The starting design is a 63-residue helical minibinder that sits against an arginine- and lysine-rich face of its target, a DUF1819 domain-containing protein from Alphaproteobacteria.

Target: MKVHPEWSQRLLRKGVLVQETYELFAAWDDGLSVADNLKSTLSGRHRTAGWEREVTSTLKRRLRGVEPARPLIALAKGGMPLADWRDCLRLWVGASEEPFHDFATGWLFDEHEKGRYQIRSEDVRPVLAKAIASRGPEAKPLSEYGLLRGARDLLRMAVDLAMLSGDGPTKTFASIAMSDDVTMFYVHMISDLESNTKKMLTSRLWRLAYMAPKDVHVALLRLHQYKRLNYEVAGNIAQVGLPFGSALECAERIAA

Starting design: MRLKDLTDEQAKKIYDKIFGGDIEDLADGDESEIEVLASVLRDEDEEVLKKNLGPDWRDYIED

The two are predicted to dock like this:
């Protein structure tokens, strides 16, 4: 299945909701509708009806009809630790939501590779303004404050997904060190999203883990060394043999 | 003026005044624009609300 990023300033404003998503997915009941799963998980959490409605709306939109989320549901139901599961959620959110996808795989990655020390919302405002303008001539520009707020929201999402650190106005880059299980999930999920294992090797989506193609190469050699997959390079030709037919199958084997 | 007294067009104008853009970019299919505006305004700093809505800004964020 191919997932194209969708523009949503609503999702941007509400953030990632890591803990809430993890709890929903860990308790997911395939016998219930999406609405009933959300109600079952969110009701009675000592929160307001307003909070419940806003979180329900956000998670329902993020589920995208549930099937794209099934690999993440399987990992959570299988008890993957929250920190590892968050690394997997980062790929799913970063692959499916604009403007976060463009921000994280573009400017944020480039600044990481350059060794930038600190990021402030002022640095992100022009990145967001450009993303909005690129939506087409009908896109209405944000106000000065609207851009500042949207830039803060992009930074908050990156902090929630462990790409940045900081609880104040200034952020620094977090170190990303993914487990072999998480890396196996990335390999299979990116292969599904690209609809091609060869394209997986060079996918822009690896940037969500701060990985350039050279880092992907090293990671695959490690997985091959530990017999998690087959990866062979002869000259300029790389061959990848995946043990699972999909990200869902991979997730189910990790969860077992 | 209270949120419950607003029309959708007034909510759009209030949103545009503060943030620019179009409040429809934040709505999904299940929320009214007034509900979206209420959510957005409750998250904002008092000084932003006062500057943009005037001294009676609290009338817009009653929950």
């Amino acid at each position: 299945m191919k997932v194209h990023p969708e523009w949503s300033q609503r999702l941007l404003r509400k953030g990632v909701l890591v803990q809430e998503t993890y709890e929903l997915f860990a308790a997911w009941d395939d016998g219930l509708s999406v609405a009933d799963n959300l109600k079952s998980t969110l009701s009675g959490r000592h929160r307001t009806a307003g909070w419940e409605r806003e979180v329900t709306s956000t998670l329902k939109r993020r589920l995208r009809g549930v099937e794209p989320a099934r690999p993440l549901i399987a990992l959570a139901k299988g008890g993957m630790p929250l920190a590892d599961w968050r690394d997997c959620l980062r790929l799913w959110v970063g692959a499916s939501e604009e403007p976060f996808h463009d921000f994280a795989t573009g400017w944020l990655f480039d600044e990481h590779e350059k060794g930038r020390y600190q990021i402030r919302s002022e640095d992100v405002r022009p990145v967001l303004a450009k993303a909005i303008a690129s939506r087409g001539p009908e896109a209405k520009p944000l106000s000065e404050y609207g851009l500042l707020r949207g830039a803060r929201d992009l930074l908050r999402m990156a902090v929630d997904l462990a790409m940045l650190s900081g609880d104040g106005p200034t952020k620094t880059f977090a170190s990303i060190a993914m487990s072999d299980d998480v890396t196996m999930f990335y390999v299979h999920m990116i292969s599904d999203l690209e609809s091609n294992t060869k394209k997986m090797l060079t996918s822009r989506l690896w940037r969500l883990a701060y990985m350039a193609p050279k880092d992907v190469h090293v990671a695959l050699l490690r997985l091959h060394q530990y017999k998690r997959l087959n990866y062979e390079v002869a000259g300029n030709i790389a061959q990848v043999g995946l043990p699972f037919g999909s990200a869902l199958e991979c997730a189910e084997r990790i969860a077992a | 003026m209270r949120l419950k007294d607003l029309t959708d067009e007034q909510a759009k104008k209030i949103y545009d005044k503060i943030f620019g853009g179009d409040i429809e970019d934040l709505a999904d299919g299940d929320e009214s624009e007034i509900e979206v505006l209420a959510s957005v305004l409750r998250d904002e700093d008092e000084e932003v609300l006062k500057k943009n809505l005037g001294p009676d800004w609290r009338d817009y964020i009653e929950d």

In the binder's first helix, I18 and F19 rest on target Y145 and hydrogen bond to target S143 through their backbones. An acidic loop follows, pairing with target R10, K60 and R135, while the second and third helices both reach target R13. All structures and outcomes here are computed, and none is confirmed by experiment. Each step makes substitutions in the parent sequence, meaning the best binder so far.

## Step 1: G21S+D30N+R42S

What does G21S+D30N+R42S do? Binder G21 bonds backbone to backbone with target P141, D30 forms a salt bridge with target K60, and R42 grazes target E54.

The modelled interface deteriorates sharply, and the binder can no longer be placed reliably. Losing glycine's flexibility or the salt bridge could be responsible, but the effects cannot be separated.

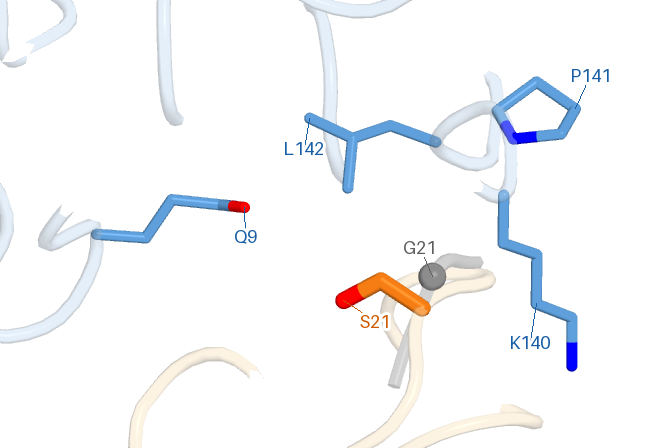
G21S near target Q9, K140, P141 and L142, with the old side chain gray, the new one orange and target residues blue. Only one of the repeated predictions is pictured each time, with dashes for its possible hydrogen bonds; the text counts only contacts that most of the models share.

## Step 2: V36E+E44Y

Binder V36 only brushes target R10, while E44 pairs with target R13 and R149 and hydrogen bonds to target Y145. How does V36E+E44Y fare?

Predicted binding is greatly reduced, with no dependable docking. Tyrosine cannot supply glutamate's charge beside the arginines, a plausible cause, though V36E may contribute.

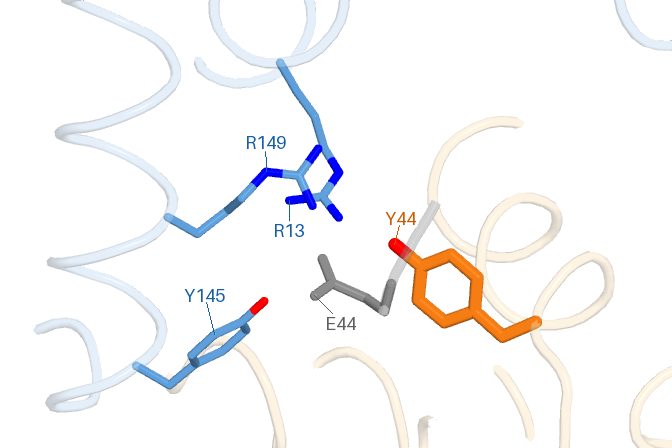
E44Y laid onto the parent's pose, beside target R13, Y145 and R149.

## Step 3: V40Q

In the binder's second helix, V40 lies against target R13 and bonds to it through the backbone. What follows from V40Q?

Predicted binding is reduced. Glutamine still touches R13, but the binder shifts and the backbone bond disappears, as do links from binder E31 to target R10 and binder S39 to target K14. A nonpolar side chain may seat this helix better.

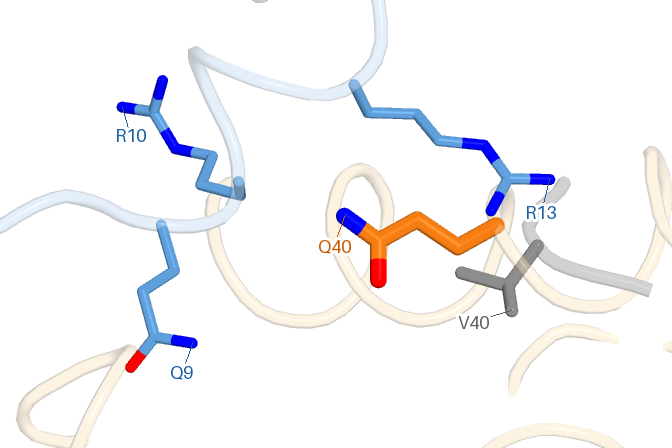
V40Q beside target Q9, R10 and R13.

## Step 4: K51E

Binder K51, in the third helix, has no lasting contact with the target. Does reversing its charge with K51E matter?

Predicted binding is essentially unchanged, and the parent sequence stays. Glutamate finds no partner either, so negative charge here seems to offer little.

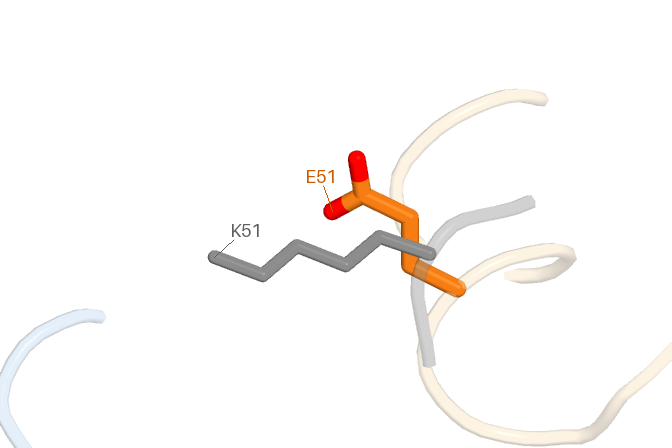
K51E, with no target residue close enough to draw.

## Step 5: E44I

What happens when E44I alone replaces the third-helix glutamate that engages target R13, Y145 and R149?

The modelled interface deteriorates. Isoleucine still leans on Y145, but the salt bridges and hydrogen bond vanish, along with binder V40's backbone bond to R13. Nonpolar contact apparently cannot make up for the carboxylate in this pose.

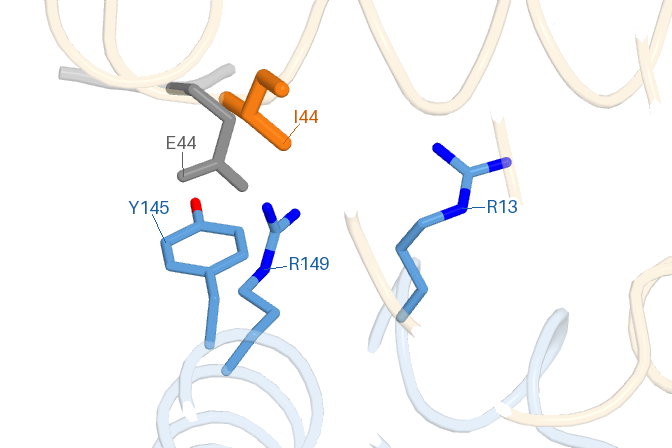
E44I beside target R13, Y145 and R149.

## Step 6: F19N+G21W

Binder F19 nestles against target R13, Y145 and G146, and the backbones of F19 and G21 bond to target S143 and P141, respectively. Where does F19N+G21W lead?

Predicted binding is severely reduced, and no trustworthy arrangement emerges. Asparagine gives up nonpolar surface and tryptophan may crowd a close backbone approach, so either could be at fault.

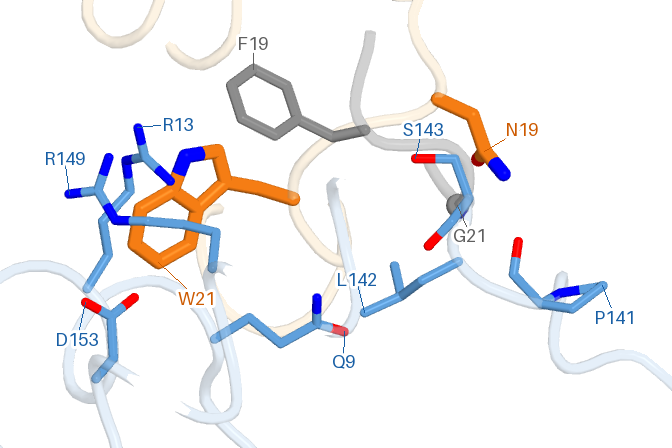
F19N+G21W laid onto the parent's pose, near target Q9, R13, P141 and S143.

## Step 7: L26D+R42N+N52L

In the binder's loops, L26 rests on target Q9 and R10, and R42 skims target E54. N52, in the third helix, has no regular partner. What comes of L26D+R42N+N52L?

The modelled interface improves, and this becomes the parent sequence. In a shifted pose, D26 keeps leucine's packing and hydrogen bonds to target S8 and the backbone of Q9 and R10, while its own backbone bonds to target R10 and R61. Aspartate suits the exposed amides at the start of a helix, which may explain the gain, although this step does not isolate it. N42 makes only glancing contacts and L52 none that last.

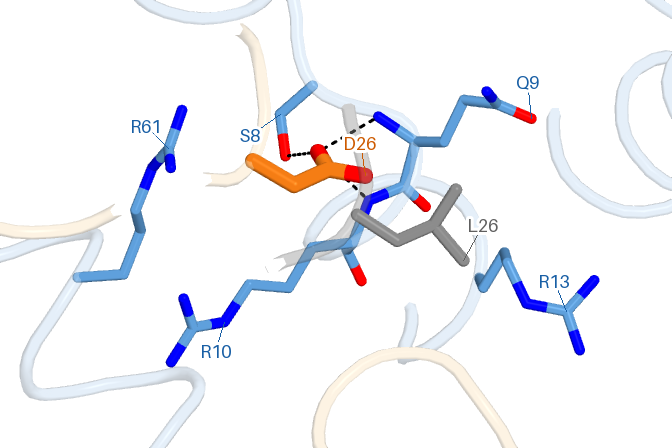
L26D among target S8, Q9, R10, R13 and R61.

## Step 8: D26L

Binder D26 now bonds to target S8, Q9, R10 and R61. What if D26L restores leucine, leaving N42 and L52 in place?

Predicted binding is strongly reduced, so D26 stays. Leucine still touches Q9 and R10 but makes none of the hydrogen bonds, and binder Y15 and G20 lose theirs to Q9. This reversal isolates the aspartate's importance and supports the idea that it caps the target helix.

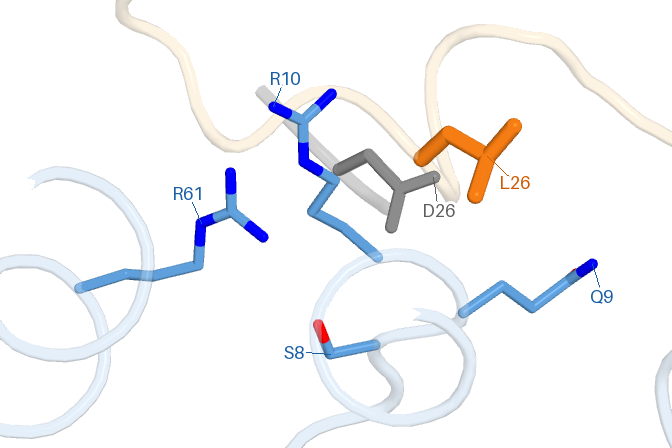
D26L beside target S8, Q9, R10 and R61.

## Step 9: V40W+E44D+D45I

In the current pose, binder V40 touches target R10 and R13, E44 pairs with target R149 and R156, and D45 engages target R13, Y145 and R149. How does the interface respond to V40W+E44D+D45I?

Predicted binding is about unchanged, and the substitutions are not kept. D44 and I45 disengage as the binder moves, while W40 lies against R13 and R149 and binder D26 gains a salt bridge to R10. The new contacts may offset the lost ones.

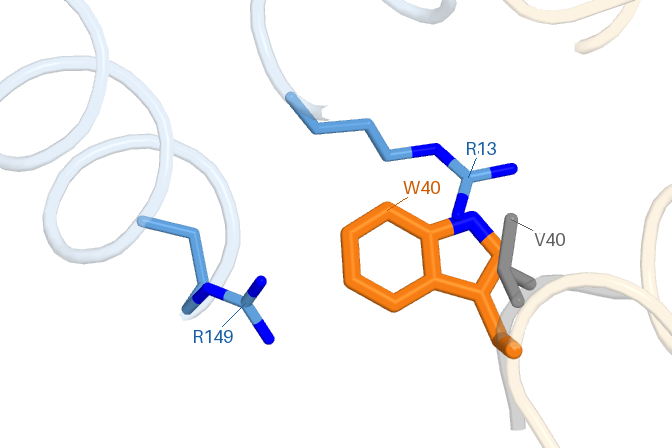
V40W beside target R13 and R149, with the old binder laid onto the new pose.

## Step 10: K12G+L41F+D45Y

Binder K12 sits near the like-charged target K140, L41 grazes target K14, and D45 bridges target R13 and R149. What is the effect of K12G+L41F+D45Y?

The modelled interface deteriorates badly, leaving the binder's position uncertain. Glycine may loosen the first helix and tyrosine removes a paired charge, but neither can be singled out.

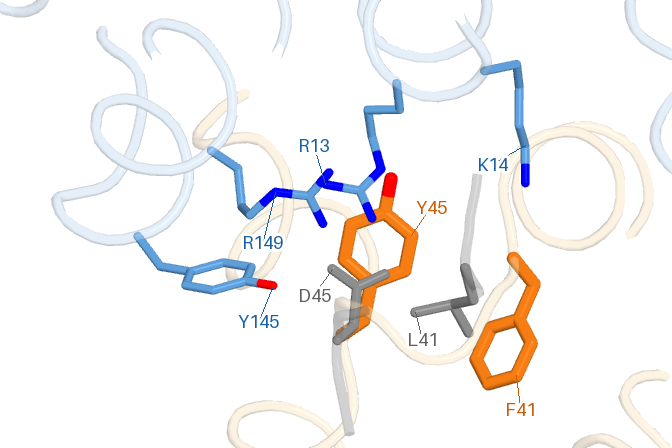
L41F+D45Y laid onto the parent's pose, near target R13, K14, Y145 and R149.

## Step 11: F19I

Binder F19 contacts target R13 and Y145, with its backbone bonded to target S143. What does trading its ring for a branched side chain, F19I, bring?

Predicted binding is improved, and I19 joins the parent sequence. It retains the S143 bonds and Y145 contact. Elsewhere, binder D26 loses its bond to target S8 but gains salt bridges to target R10 and R13. A smaller nonpolar residue may let the neighboring loop settle differently.

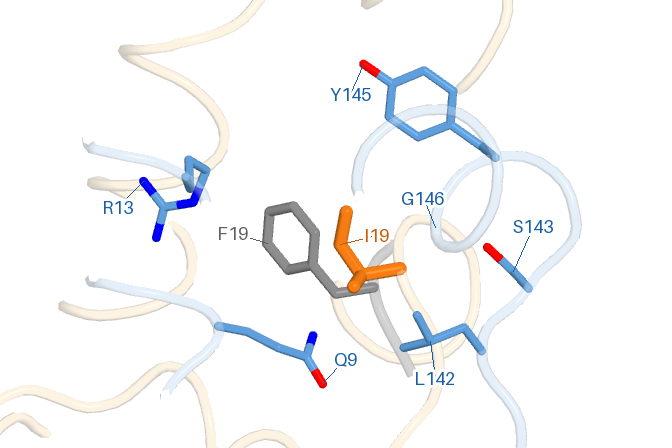
F19I among target Q9, R13, S143, Y145 and G146.

## Step 12: K13E

The binder's K13, in the first helix, makes no consistent target contact. Does K13E make a difference?

The modelled interface holds about level, and the parent sequence keeps its lysine. As at position 51, the new glutamate has no steady partner.

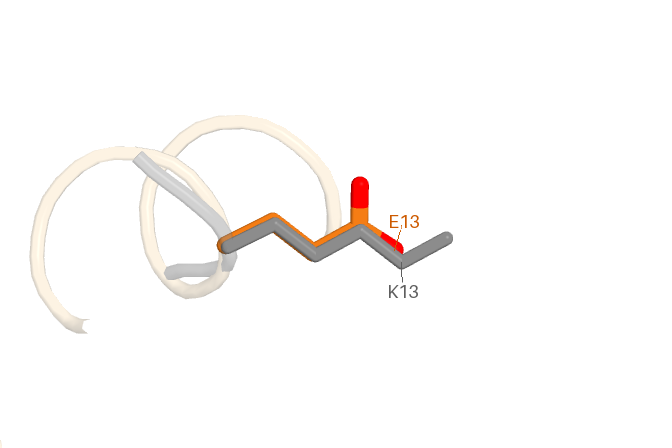
K13E, with no target residue near enough to show.

## Step 13: S32T+A38N

Neither S32, in the binder's acidic loop, nor A38, in its second helix, touches the target consistently. What about S32T+A38N?

Predicted binding is improved, and both substitutions carry forward. T32 remains unengaged and N38 merely brushes target K14. The pose shifts, bringing binder R2 against target R53 and letting binder K17's backbone bond to target S143 in place of I18's. The new residues' own contacts do not explain the gain.

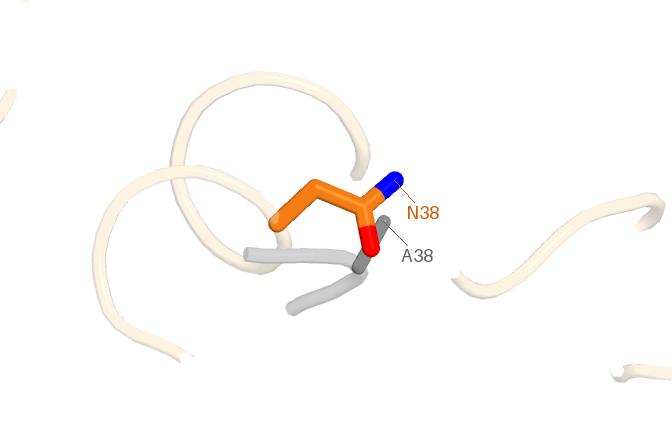
A38N, with no target residue close enough to appear.

## Step 14: S39Y

Binder S39, in the second helix, now lies against target R10 and hydrogen bonds to it. How does S39Y play out?

The modelled interface deteriorates markedly. Tyrosine loses R10 and only skims target R13, and the displaced binder gives up I19's contact with target Q9. The ring is probably too large for serine's place.

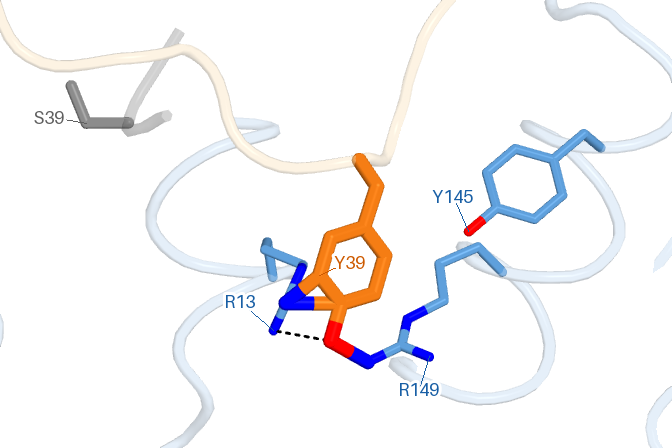
S39Y near target R13, Y145 and R149, with the old binder laid onto the new pose.

## Step 15: S39W+N42D+D45Y

Binder S39 bonds to target R10, N42 to target R149, and D45 to target R13, Y145 and R149. What results from S39W+N42D+D45Y?

Predicted binding is heavily reduced. In a shifted pose, W39 contacts target R10, K14 and E54, but D42 and Y45 lose their partners. Bulk at 39 may again displace the binder, though the other substitutions could share responsibility.

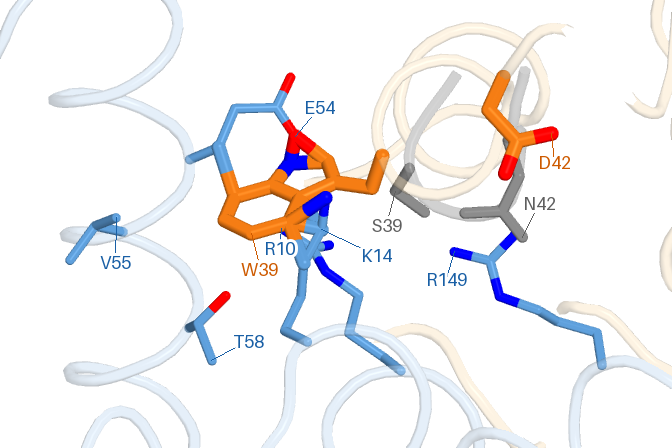
S39W+N42D near target R10, K14, E54 and R149, with the old binder laid onto the new pose.

## Step 16: K17Y+D28E+N42T

Binder K17's backbone bonds to target S143, D28 pairs with target R10, R61 and R64, and N42 bonds to target R149. How does K17Y+D28E+N42T compare?

The modelled interface deteriorates steeply, and no convincing placement remains. Glutamate keeps the charge, but its extra length might misfit the arginine cluster. The other substitutions are equally open to suspicion.

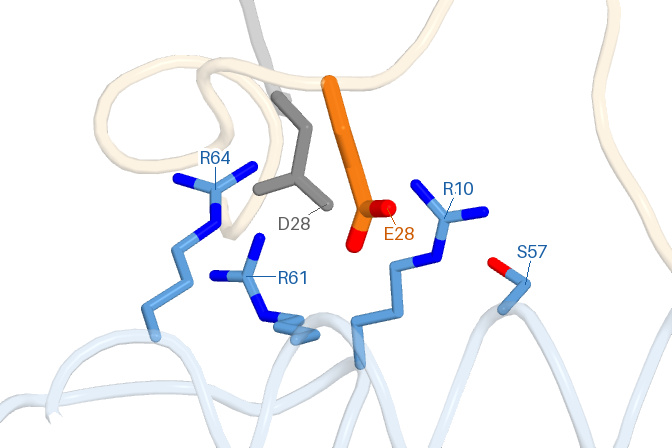
D28E beside target R10, S57, R61 and R64.

## Step 17: L41E+D45A

Binder L41's loop backbone bonds to target K14, while D45 holds target R13, Y145 and R149. What does L41E+D45A yield?

Predicted binding is drastically reduced, and the docking becomes unreliable. Alanine cannot form D45's salt bridges, which likely matters when nothing compensates, though L41E may also disturb the loop.

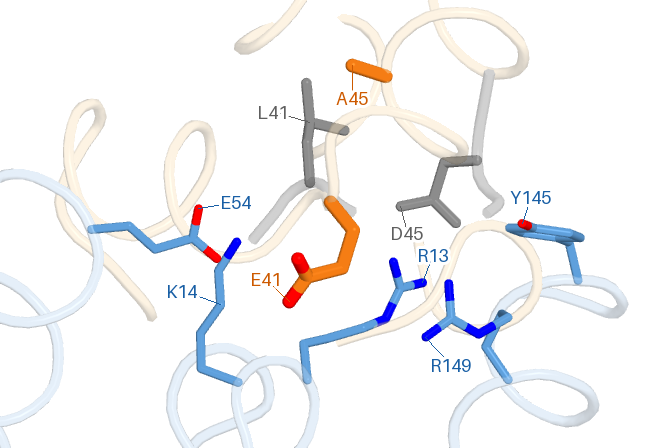
L41E+D45A laid onto the parent's pose, near target R13, K14, E54, Y145 and R149.

## What this target wants

The best design is the one from step 13, which differs from the start by F19I+L26D+S32T+A38N+R42N+N52L. Its predicted binding is greatly improved, and its interface is modelled with confidence.

Best design: MRLKDLTDEQAKKIYDKIIGGDIEDDADGDETEIEVLNSVLNDEDEEVLKKLLGPDWRDYIED

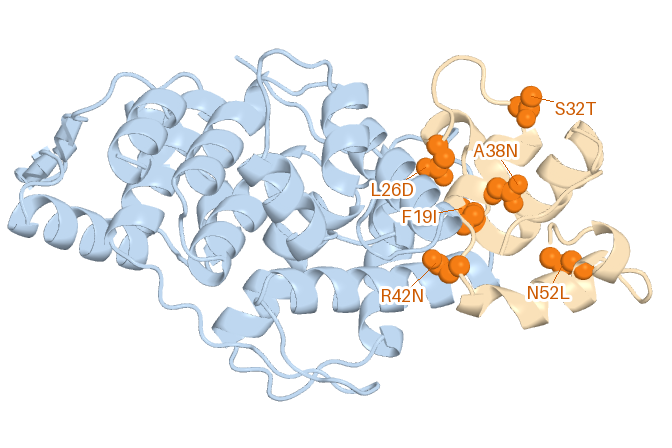
The whole final complex, with the target pale blue, the binder pale orange and side chains that differ from the start as orange spheres.

The predictions favor precisely placed acidic side chains. The clearest case is binder D26, which meets the start of the target helix at S8, Q9 and R10 and far outperforms leucine. Around it, binder D25, D28 and E31 pair with target arginines, although none is tested alone. Binder E44 and D45 serve a second patch, target R13, Y145 and R149. Every variant that removes either charge has reduced predicted binding, except one in which W40 covers those arginines. Extra acids at binder positions 13 and 51 bring no clear gain.

Elsewhere, the predictions favor compact residues: isoleucine over phenylalanine at binder position 19, serine at 39 against target R10, and valine over glutamine at 40. The binder's backbone at 17 to 21 bonds to target P141, S143 and G146, so keeping G21 looks prudent, though it is only ever replaced alongside other substitutions. The changes to avoid, by these predictions, are large aromatics at 39, a return to leucine at 26, and uncompensated loss of negative charge at 44 or 45.